Fitting a minibinder to the loops of a DUF3347 protein

A protein surface that mixes oily and charged side chains poses a two-sided problem. A binder gains by shielding the nonpolar groups from water, but it pays for any charge that it buries without a partner. The target here, a DUF3347 domain-containing protein from Bacteroidota, presented such a surface, built mostly of loops in which methionines, a proline and a tyrosine lay among lysines and acidic residues.

Target sequence: MKILKKLALMLSLALASVYTNALPAPNTSVDKIVNAYLSVKNALVSGDGNVVKIKAKDLLAALSAKPEAGLTPEQQKVLAKYQEKLIFDSRHMSETADIEHQREHFANLSKNMFEVLKGAKLNTATIYEQYCPMKKAYWLSESNQIKNPYYGDKMLTCGKVTETLAPAK

Starting sequence of the 72-residue helical minibinder: MLEKLKSLSYEELKEAFKEQVKEDEDFYEEFEFLKNDNGGLEDADDFANEFDKEELTEVFNAALQEVERKRQ

Modelled complex:
């Protein structure tokens, strides 16, 4: 009886260890990508195309960096699938201060960023997918409070939360 | 407010939108901003027809909320 309980405990610990090794590990390169994306979003809310340009350069650099070894093969596959598209839109936003052009690329950037975070379960904090009915376009936010990056102060509260991505852990 | 708009049929919602544009000067100004931001739209009827029922409900409510925010 006591030996069987010790063996079950040791097997549970070994299974938990194997299971834990299969779980997404924290990855600072992905956290940098997400934080840089959110900085771009917040700059668009403020409506300053020069700040957006700077933040888009930071995002481009984070996307262009080699992934750290902390991603599982499945996570790397998802990121690789979208990386070129994310780089394309980030580069274009980084090459202009024209906020209308930046917002057009941001819509595509946001769609692809959501697919990465959802498909690879890479967010370490809650992320809210939000939707602008006027632009028929989405964005991601660290807050459930609506601050619209497509309009900024001109229609700051236009939108709704459409999905919530719980943190991977 | 949002629940009231959701209760309308699509045709009732479009008429309510057009009436709000005519009856409320602050809403008219918000509508004009949104219409001009979506170039090629001529009037409230064209604008309302750009959206399906669910989208128009959301846009109408958002415009009402924005008018209220700006009145602060």
């Amino acid at each position: 009886m006591k030996i069987l309980k010790k063996l079950a405990l040791m097997l549970s610990l070994a299974l938990a260890s194997v299971y834990t090794n299969a779980l997404p590990a924290p990855n600072t390169s992905v956290d940098k990508i997400v934080n840089a994306y959110l900085s771009v979003k917040n700059a668009l809310v403020s409506g300053d195309g020069n700040v957006v340009k700077i933040k888009a350069k930071d995002l481009l650099a984070a996307l262009s960096a080699k992934p750290e070894a902390g991603l599982t093969p499945e996570q790397q596959k998802v990121l690789a699938k979208y990386q070129e598209k994310l780089i394309f839109d980030s580069r274009h936003m980084s090459e202009t201060a024209d906020i209308e052009h930046q917002r057009e690329h941001f819509a595509n950037l946001s769609k692809n960023m959501f697919e990465v975070l959802k498909g690879a379960k890479l967010n370490t904090a809650t992320i809210y997918e939000q939707y602008c009915p006027m632009k028929k376009a989405y964005w991601l936010s660290e807050s459930n409070q609506i601050k619209n990056p497509y309009y900024g102060d001109k229609m700051l509260t236009c939108g709704k939360v459409t999905e919530t991505l719980a943190p991977a852990k | 407010m949002l629940e009231k708009l959701k209760s309308l049929s699509y045709e009732e919602l479009k008429e309510a939108f057009k009436e709000q544009v005519k009856e409320d000067e602050d809403f008219y100004e918000e509508f004009e901003f949104l219409k001009n931001d979506n170039g090629g739209l001529e009037d409230a009827d064209d604008f309302a027809n750009e959206f399906d029922k669910e989208e128009l409900t959301e846009v109408f409510n958002a415009a009402l909320q924005e008018v209220e925010r700006k009145r602060q």

All structures and effects on binding were computed, not measured, and reflect how a structure prediction model judged each interface.

Residues numbered 100 and above belong to the target, and the lower numbers used here belong to the binder. At the start, the binder's third helix laid F33, L34 and D37 against target Y151. Binder F47, F51 and V59 gathered around target M134, and the fifth helix ran past target K160, C158, M155 and D153. Each round made one or two swaps in the best design so far, called the reference, and was compared with it.

The first round combined L34F in the third helix with R69K in the fifth, and predicted affinity decreased sharply. L34 had nestled among target M134, Y151 and M155, while R69 had held D153 through a salt bridge and a backbone hydrogen bond. The variant could not be placed reliably on the target. A phenyl ring may have been too bulky, or lysine a poor substitute for arginine's forked tip, but the two effects could not be separated.

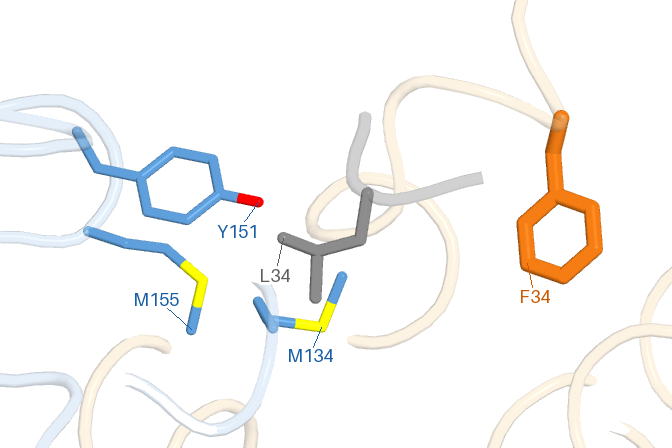
L34F laid onto the earlier pose beside target M134, Y151 and M155, with the old side chain gray, the new one orange and target residues blue. Throughout, dashed lines are the polar contacts of just the one model drawn; the text follows the consensus of the predictions, so the two can differ.

E30L, in the third helix, was predicted to strengthen binding. The glutamate had only grazed target K154 and M155, whereas leucine rested against M155, and binder K70 gained a salt bridge and a backbone hydrogen bond to D153. A nonpolar side chain was probably a better neighbour for methionine than a carboxylate. This variant became the reference.

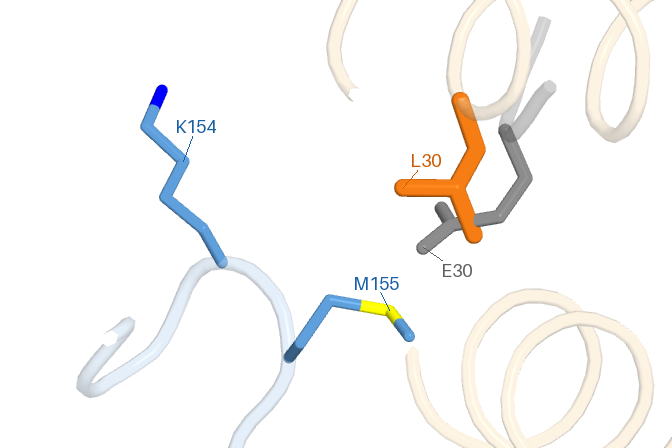
E30L beside target K154 and M155.

With K18R and D37Y together, computed binding went down. Position 18, in the second helix, made no lasting target contact with either side chain. D37 had formed a salt bridge with target K135 and a hydrogen bond to Y151, despite lying near the like charge of E100. Tyrosine gave up both bonds, leaning on E100 and Y151 and hydrogen bonding to the backbone of Y150. That exchange seemed the likelier source of the loss.

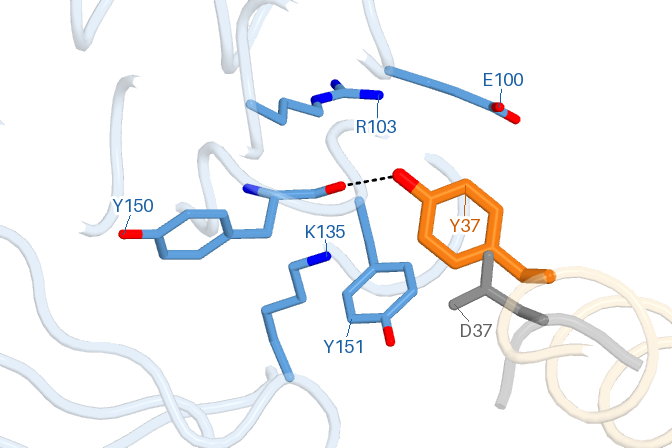
D37Y among target E100, R103, K135, Y150 and Y151.

The fourth round made E58I in the fifth helix, and predicted affinity increased greatly. Glutamate had paired with target K160, while isoleucine lay across C158, G159 and K160. Glycine leaves the backbone accessible, so covering this stretch was plausibly worth more than an exposed ion pair. Elsewhere, binder F51 reached target P133, E50 formed a salt bridge with K136, and A62 took over from L30 and E66 against M155. The reference now carried E30L and E58I.

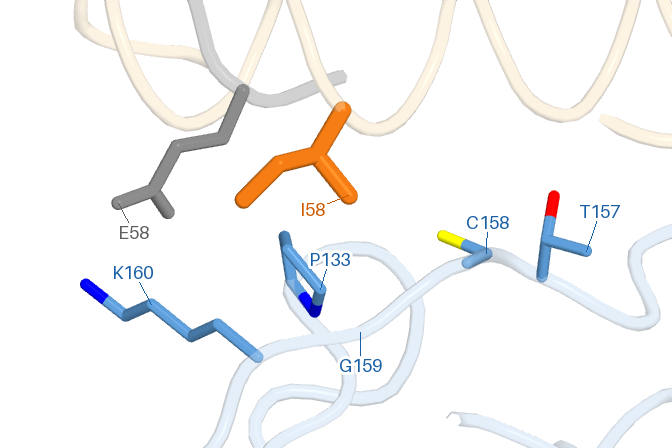
E58I with target P133, T157, C158, G159 and K160.

E55D, a turn earlier in the same helix, was predicted to be neutral. Both acids touched target P133, and the shorter aspartate added a salt bridge to K160. The extra pairing brought no evident benefit, perhaps because water competes well for surface charges, and E55 was kept.

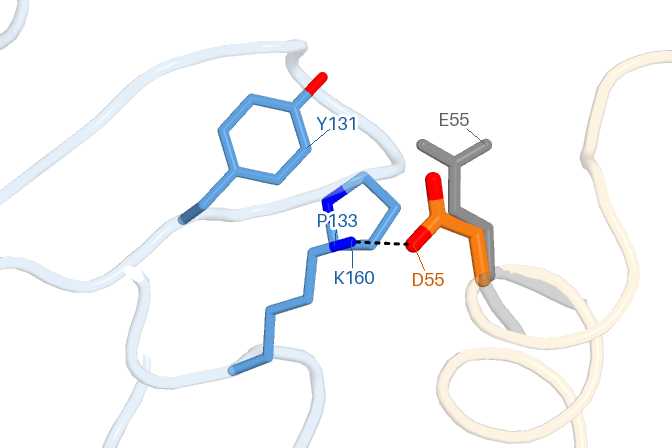
E55D near target Y131, P133 and K160.

Pairing D37I with I58H was predicted to be strongly deleterious. No dependable bound arrangement emerged. Isoleucine could not supply the polar bonds of D37 to target K135 and Y151, and histidine put a polar ring where I58 had covered C158 through K160. Either change, or both, could have been responsible.

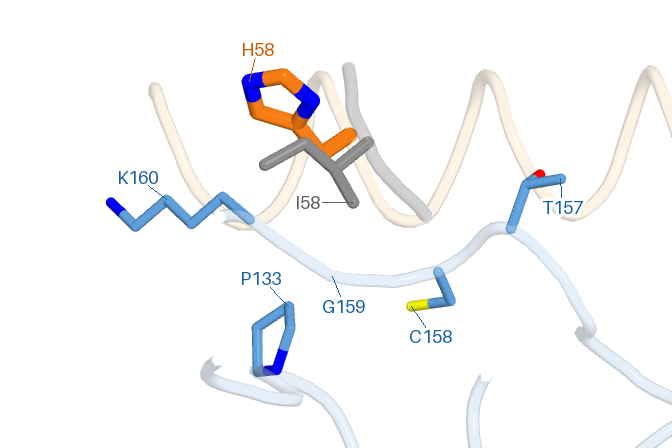
I58H with target P133, T157, C158, G159 and K160.

The variant carrying L30I and L34M was predicted to bind more weakly. Position 30 stayed at the fringe of the interface. Methionine at 34 kept contact with target M134 and M155 but lost Y151, while binder D37 lost its salt bridge to K135 and F47 left M134. Branched leucine may have filled this space better than a flexible chain, although L34M was not tested alone.

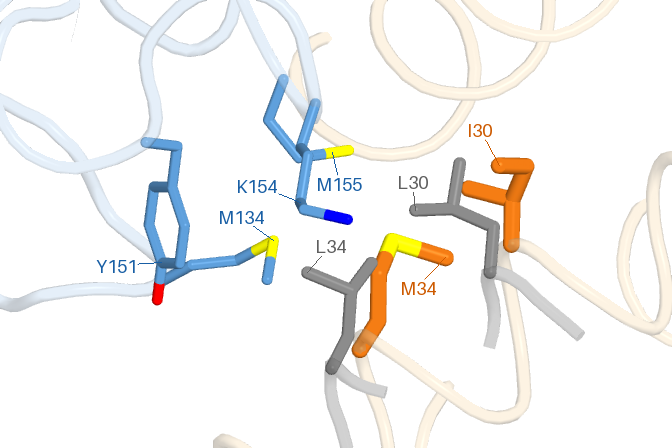
L30I and L34M facing target M134, Y151, K154 and M155.

V59K sent computed binding steeply down. The valine, in the fifth helix, had sat against target P133 and M134, and with lysine there the model found no convincing complex. The likely cost was forcing a long, charged side chain into a nonpolar contact.

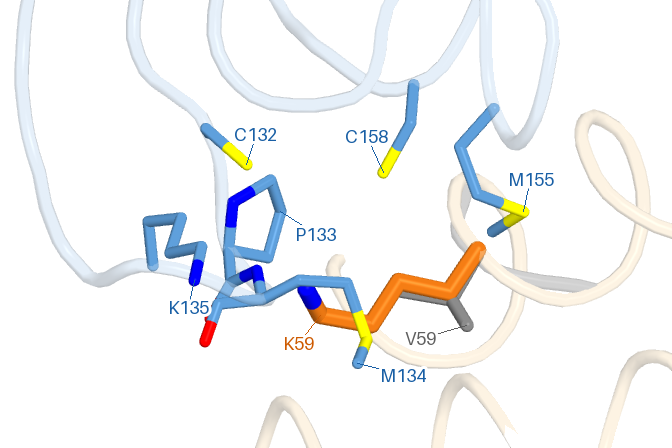
V59K laid onto the earlier pose, with target residues including P133, M134, M155 and C158.

V59I, at the same position, left predicted affinity about the same. Isoleucine met target P133 and M134 just as valine had. Taken with the lysine result, this suggested a site that needed nonpolar character and had room for one more carbon without rewarding it. Valine stayed in the reference.

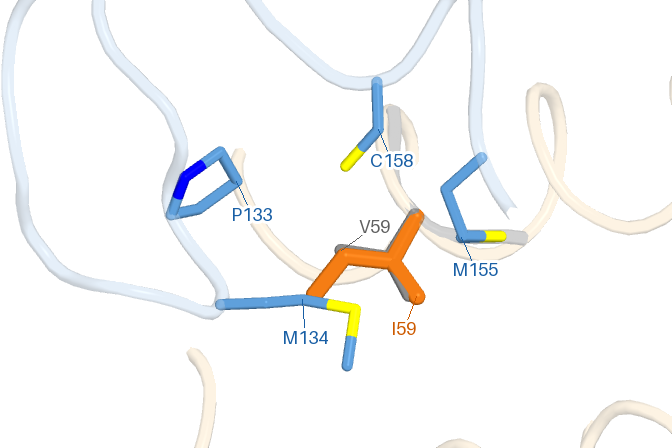
V59I against target P133, M134, M155 and C158.

The tenth round tried L30D, which was predicted to weaken binding. In this reference L30 only brushed target K154 and M155. Aspartate brushed K154 alone, without forming a salt bridge, and binder V59 slipped off P133. Such faint contacts explained little, but both acids tried at position 30 had now fared worse than leucine.

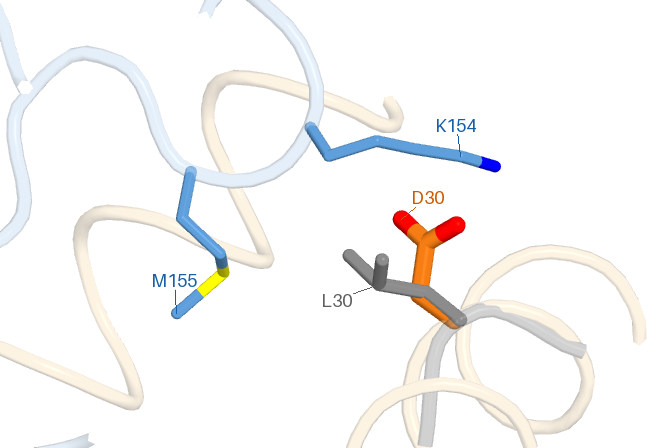
L30D beside target K154 and M155.

F51D, in the loop between the fourth and fifth helices, produced a large decrease in predicted affinity. The ring had covered target P133 and M134, whereas aspartate made no persistent contact, and neighbouring E50 lost its salt bridge to K136. Binder L30 regained M155, but that apparently could not make up for uncovering the nonpolar patch.

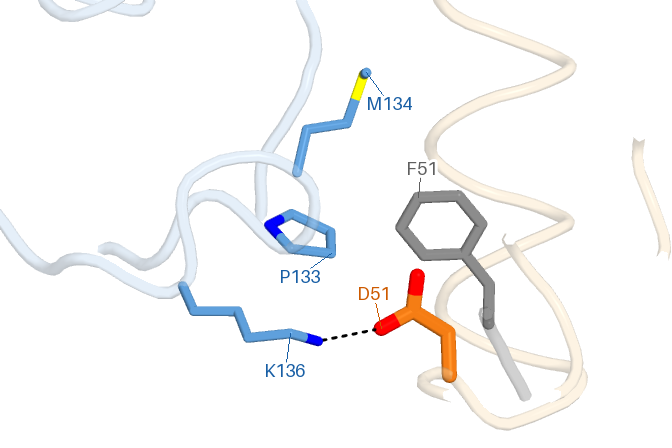
F51D near target P133, M134 and K136.

With I58D, the binder was predicted to bind far more weakly. Aspartate formed a salt bridge with target K160 but abandoned the packing along C158, G159 and K160, and binder A62 lost M155. Renewed bonds from R69 to target D153 did not compensate. Both acids at position 58 could pair with the lysine, yet both trailed isoleucine badly, which pointed to nonpolar coverage as the main contribution.

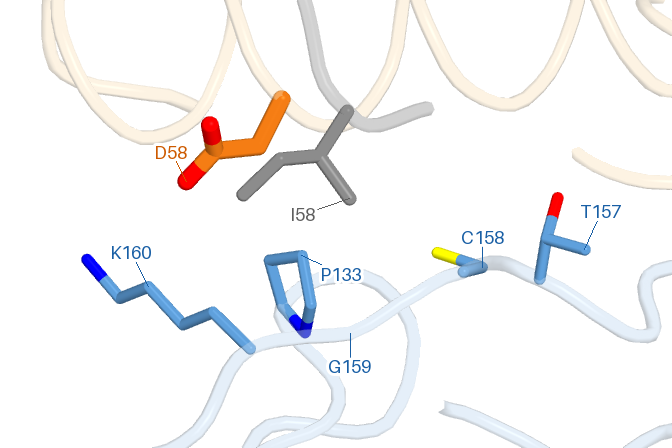
I58D with target P133, T157, C158, G159 and K160.

A62S and A63K changed adjacent residues of the fifth helix, and computed binding went down markedly. Both alanines had touched target M155, and A62 also touched C158. Serine left M155 and hydrogen bonded to T157 and the backbone of C158, while lysine remained against M155. The new bonds may not have repaid the cost of stripping water from polar groups, though the share of each swap was unknown.

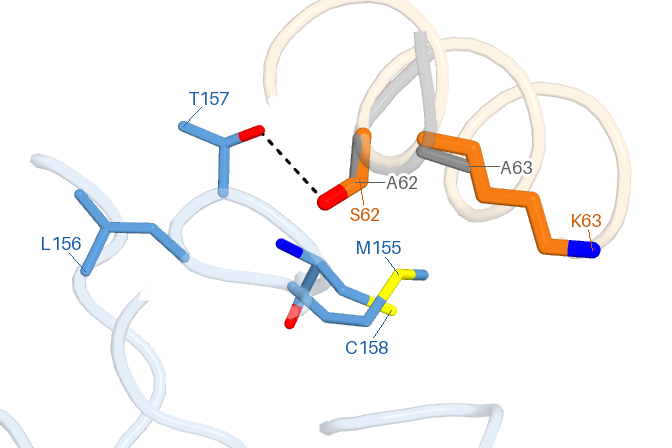
A62S and A63K along target M155, L156, T157 and C158.

The next round joined A62G to Q65S and was predicted to be deleterious. Glycine lacked the methyl group that had met target M155 and C158, and serine did not keep the hydrogen bond from Q65 to T157. Binder E55 picked up bonds to Y131 and K136 as E50 lost its salt bridge. Both swaps shortened contacting side chains, and glycine may also have loosened the helix.

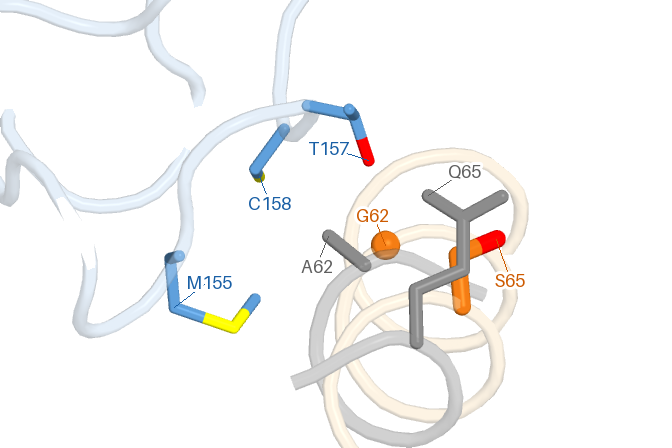
A62G and Q65S opposite target M155, T157 and C158.

E55R reversed a charge and was predicted to weaken binding greatly. Arginine still touched target P133 and added Y131, so the direct contacts did not account for the loss. Since glutamate and aspartate had performed alike, a reasonable inference was that a positive charge sat poorly near target K136 and K160.

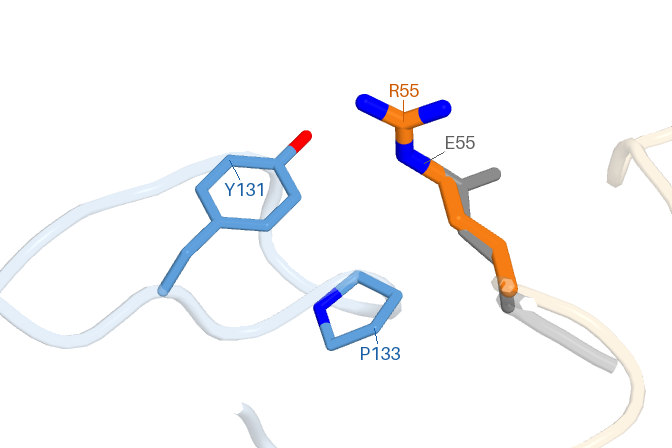
E55R beside target Y131 and P133.

When N38M in the third helix was combined with E66W in the fifth, predicted affinity increased. Asparagine had scarcely reached target M134 and Y151, while methionine settled against M134. Tryptophan spread over D153 and K154, where glutamate had met only K154. Binder R69 also recovered its bonds to D153, although F47 lost M134 and V59 lost P133. Broader coverage at either position could explain the gain, and both swaps entered the reference.

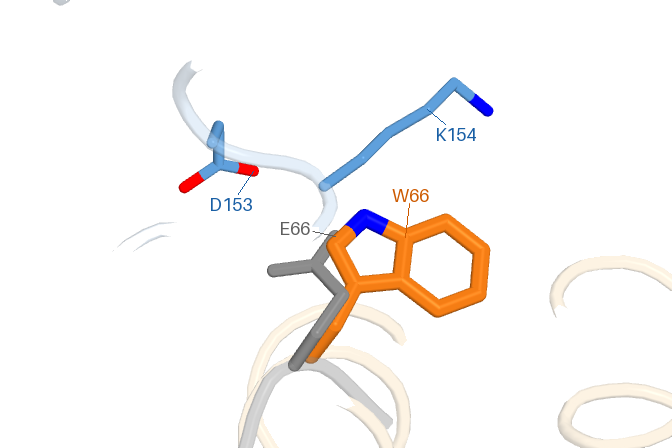
E66W against target D153 and K154.

D37K, made in this new reference, lowered computed binding. Lysine turned the like-charge encounter with target E100 into a salt bridge, but it forfeited the bonds to K135 and Y151, and binder F33 came away from Y151. The partners of the aspartate appeared to matter more than its one unfavourable neighbour.

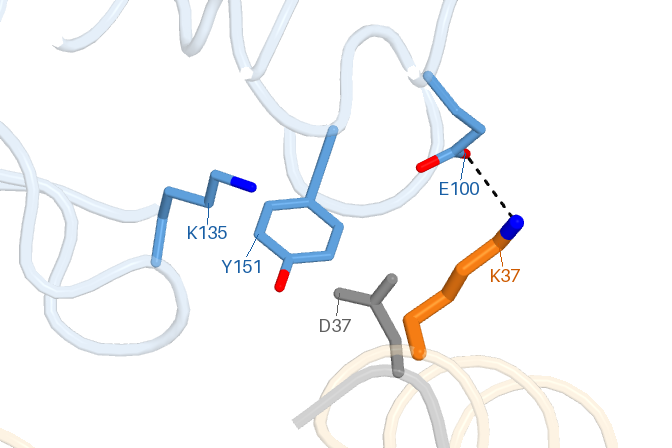
D37K among target E100, K135 and Y151.

D37Y, this time alone, was predicted to be severely deleterious. The variant had no trustworthy docked position, so no new contacts could be assigned. Tyrosine thus did harm without K18R, at least in this background. Every replacement of D37 had accompanied a loss, consistent with a need for a small acid linking target K135 and Y151.

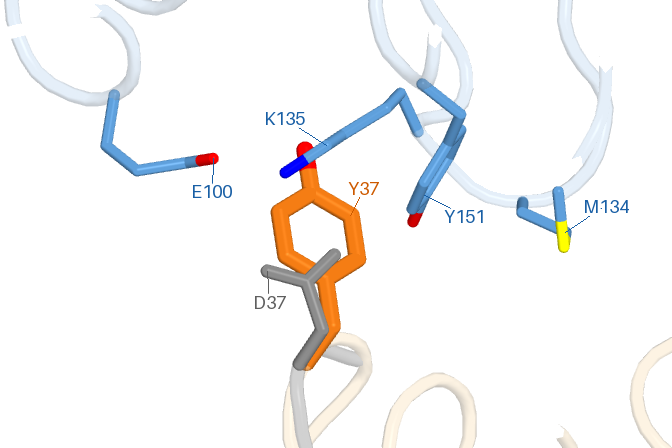
D37Y laid onto the earlier pose, with target E100, M134, K135 and Y151.

The best design overall came from the sixteenth round and carried E30L, N38M, E58I and E66W. Its interface was modelled with confidence, and it was predicted to bind much more tightly than the start.

Final sequence: MLEKLKSLSYEELKEAFKEQVKEDEDFYELFEFLKNDMGGLEDADDFANEFDKEELTIVFNAALQWVERKRQ

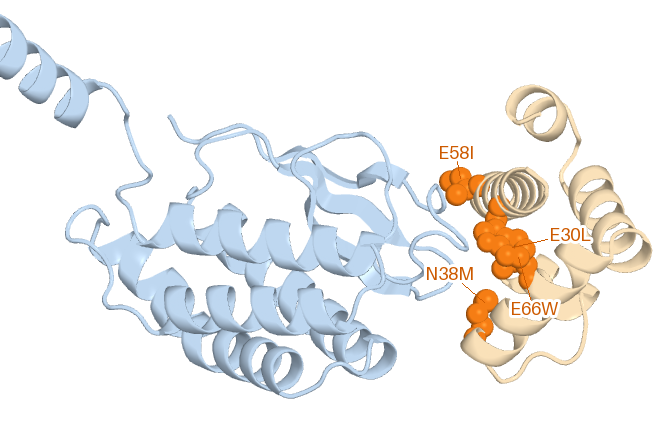
The final complex, with the target pale blue, the binder pale orange, and the side chains from E30L, N38M, E58I and E66W as orange spheres.

The predictions favored a binder that covered the target's loops with well-fitted nonpolar side chains. The clearest gain came from isoleucine at 58, lying over target C158, G159 and K160. The patch at target P133 and M134 was best served by phenylalanine at 51 and valine or isoleucine at 59, and leucine was preferred to an acid at 30. Paired swaps gave less direct support for leucine at 34, alanines at 62 and 63 against target M155, and methionine at 38 together with tryptophan at 66.

Around this core, the predictions favored aspartate at 37 to engage target K135 and Y151, and either acid at 55. Glutamine at 65 and arginine at 69 supplied bonds to target T157 and D153, though neither was tested alone. The changes to avoid were acids at 51 and 58, lysine at 59, arginine at 55, and tyrosine or lysine at 37. On this surface, a new salt bridge or hydrogen bond was not expected to make up for the loss of close nonpolar packing.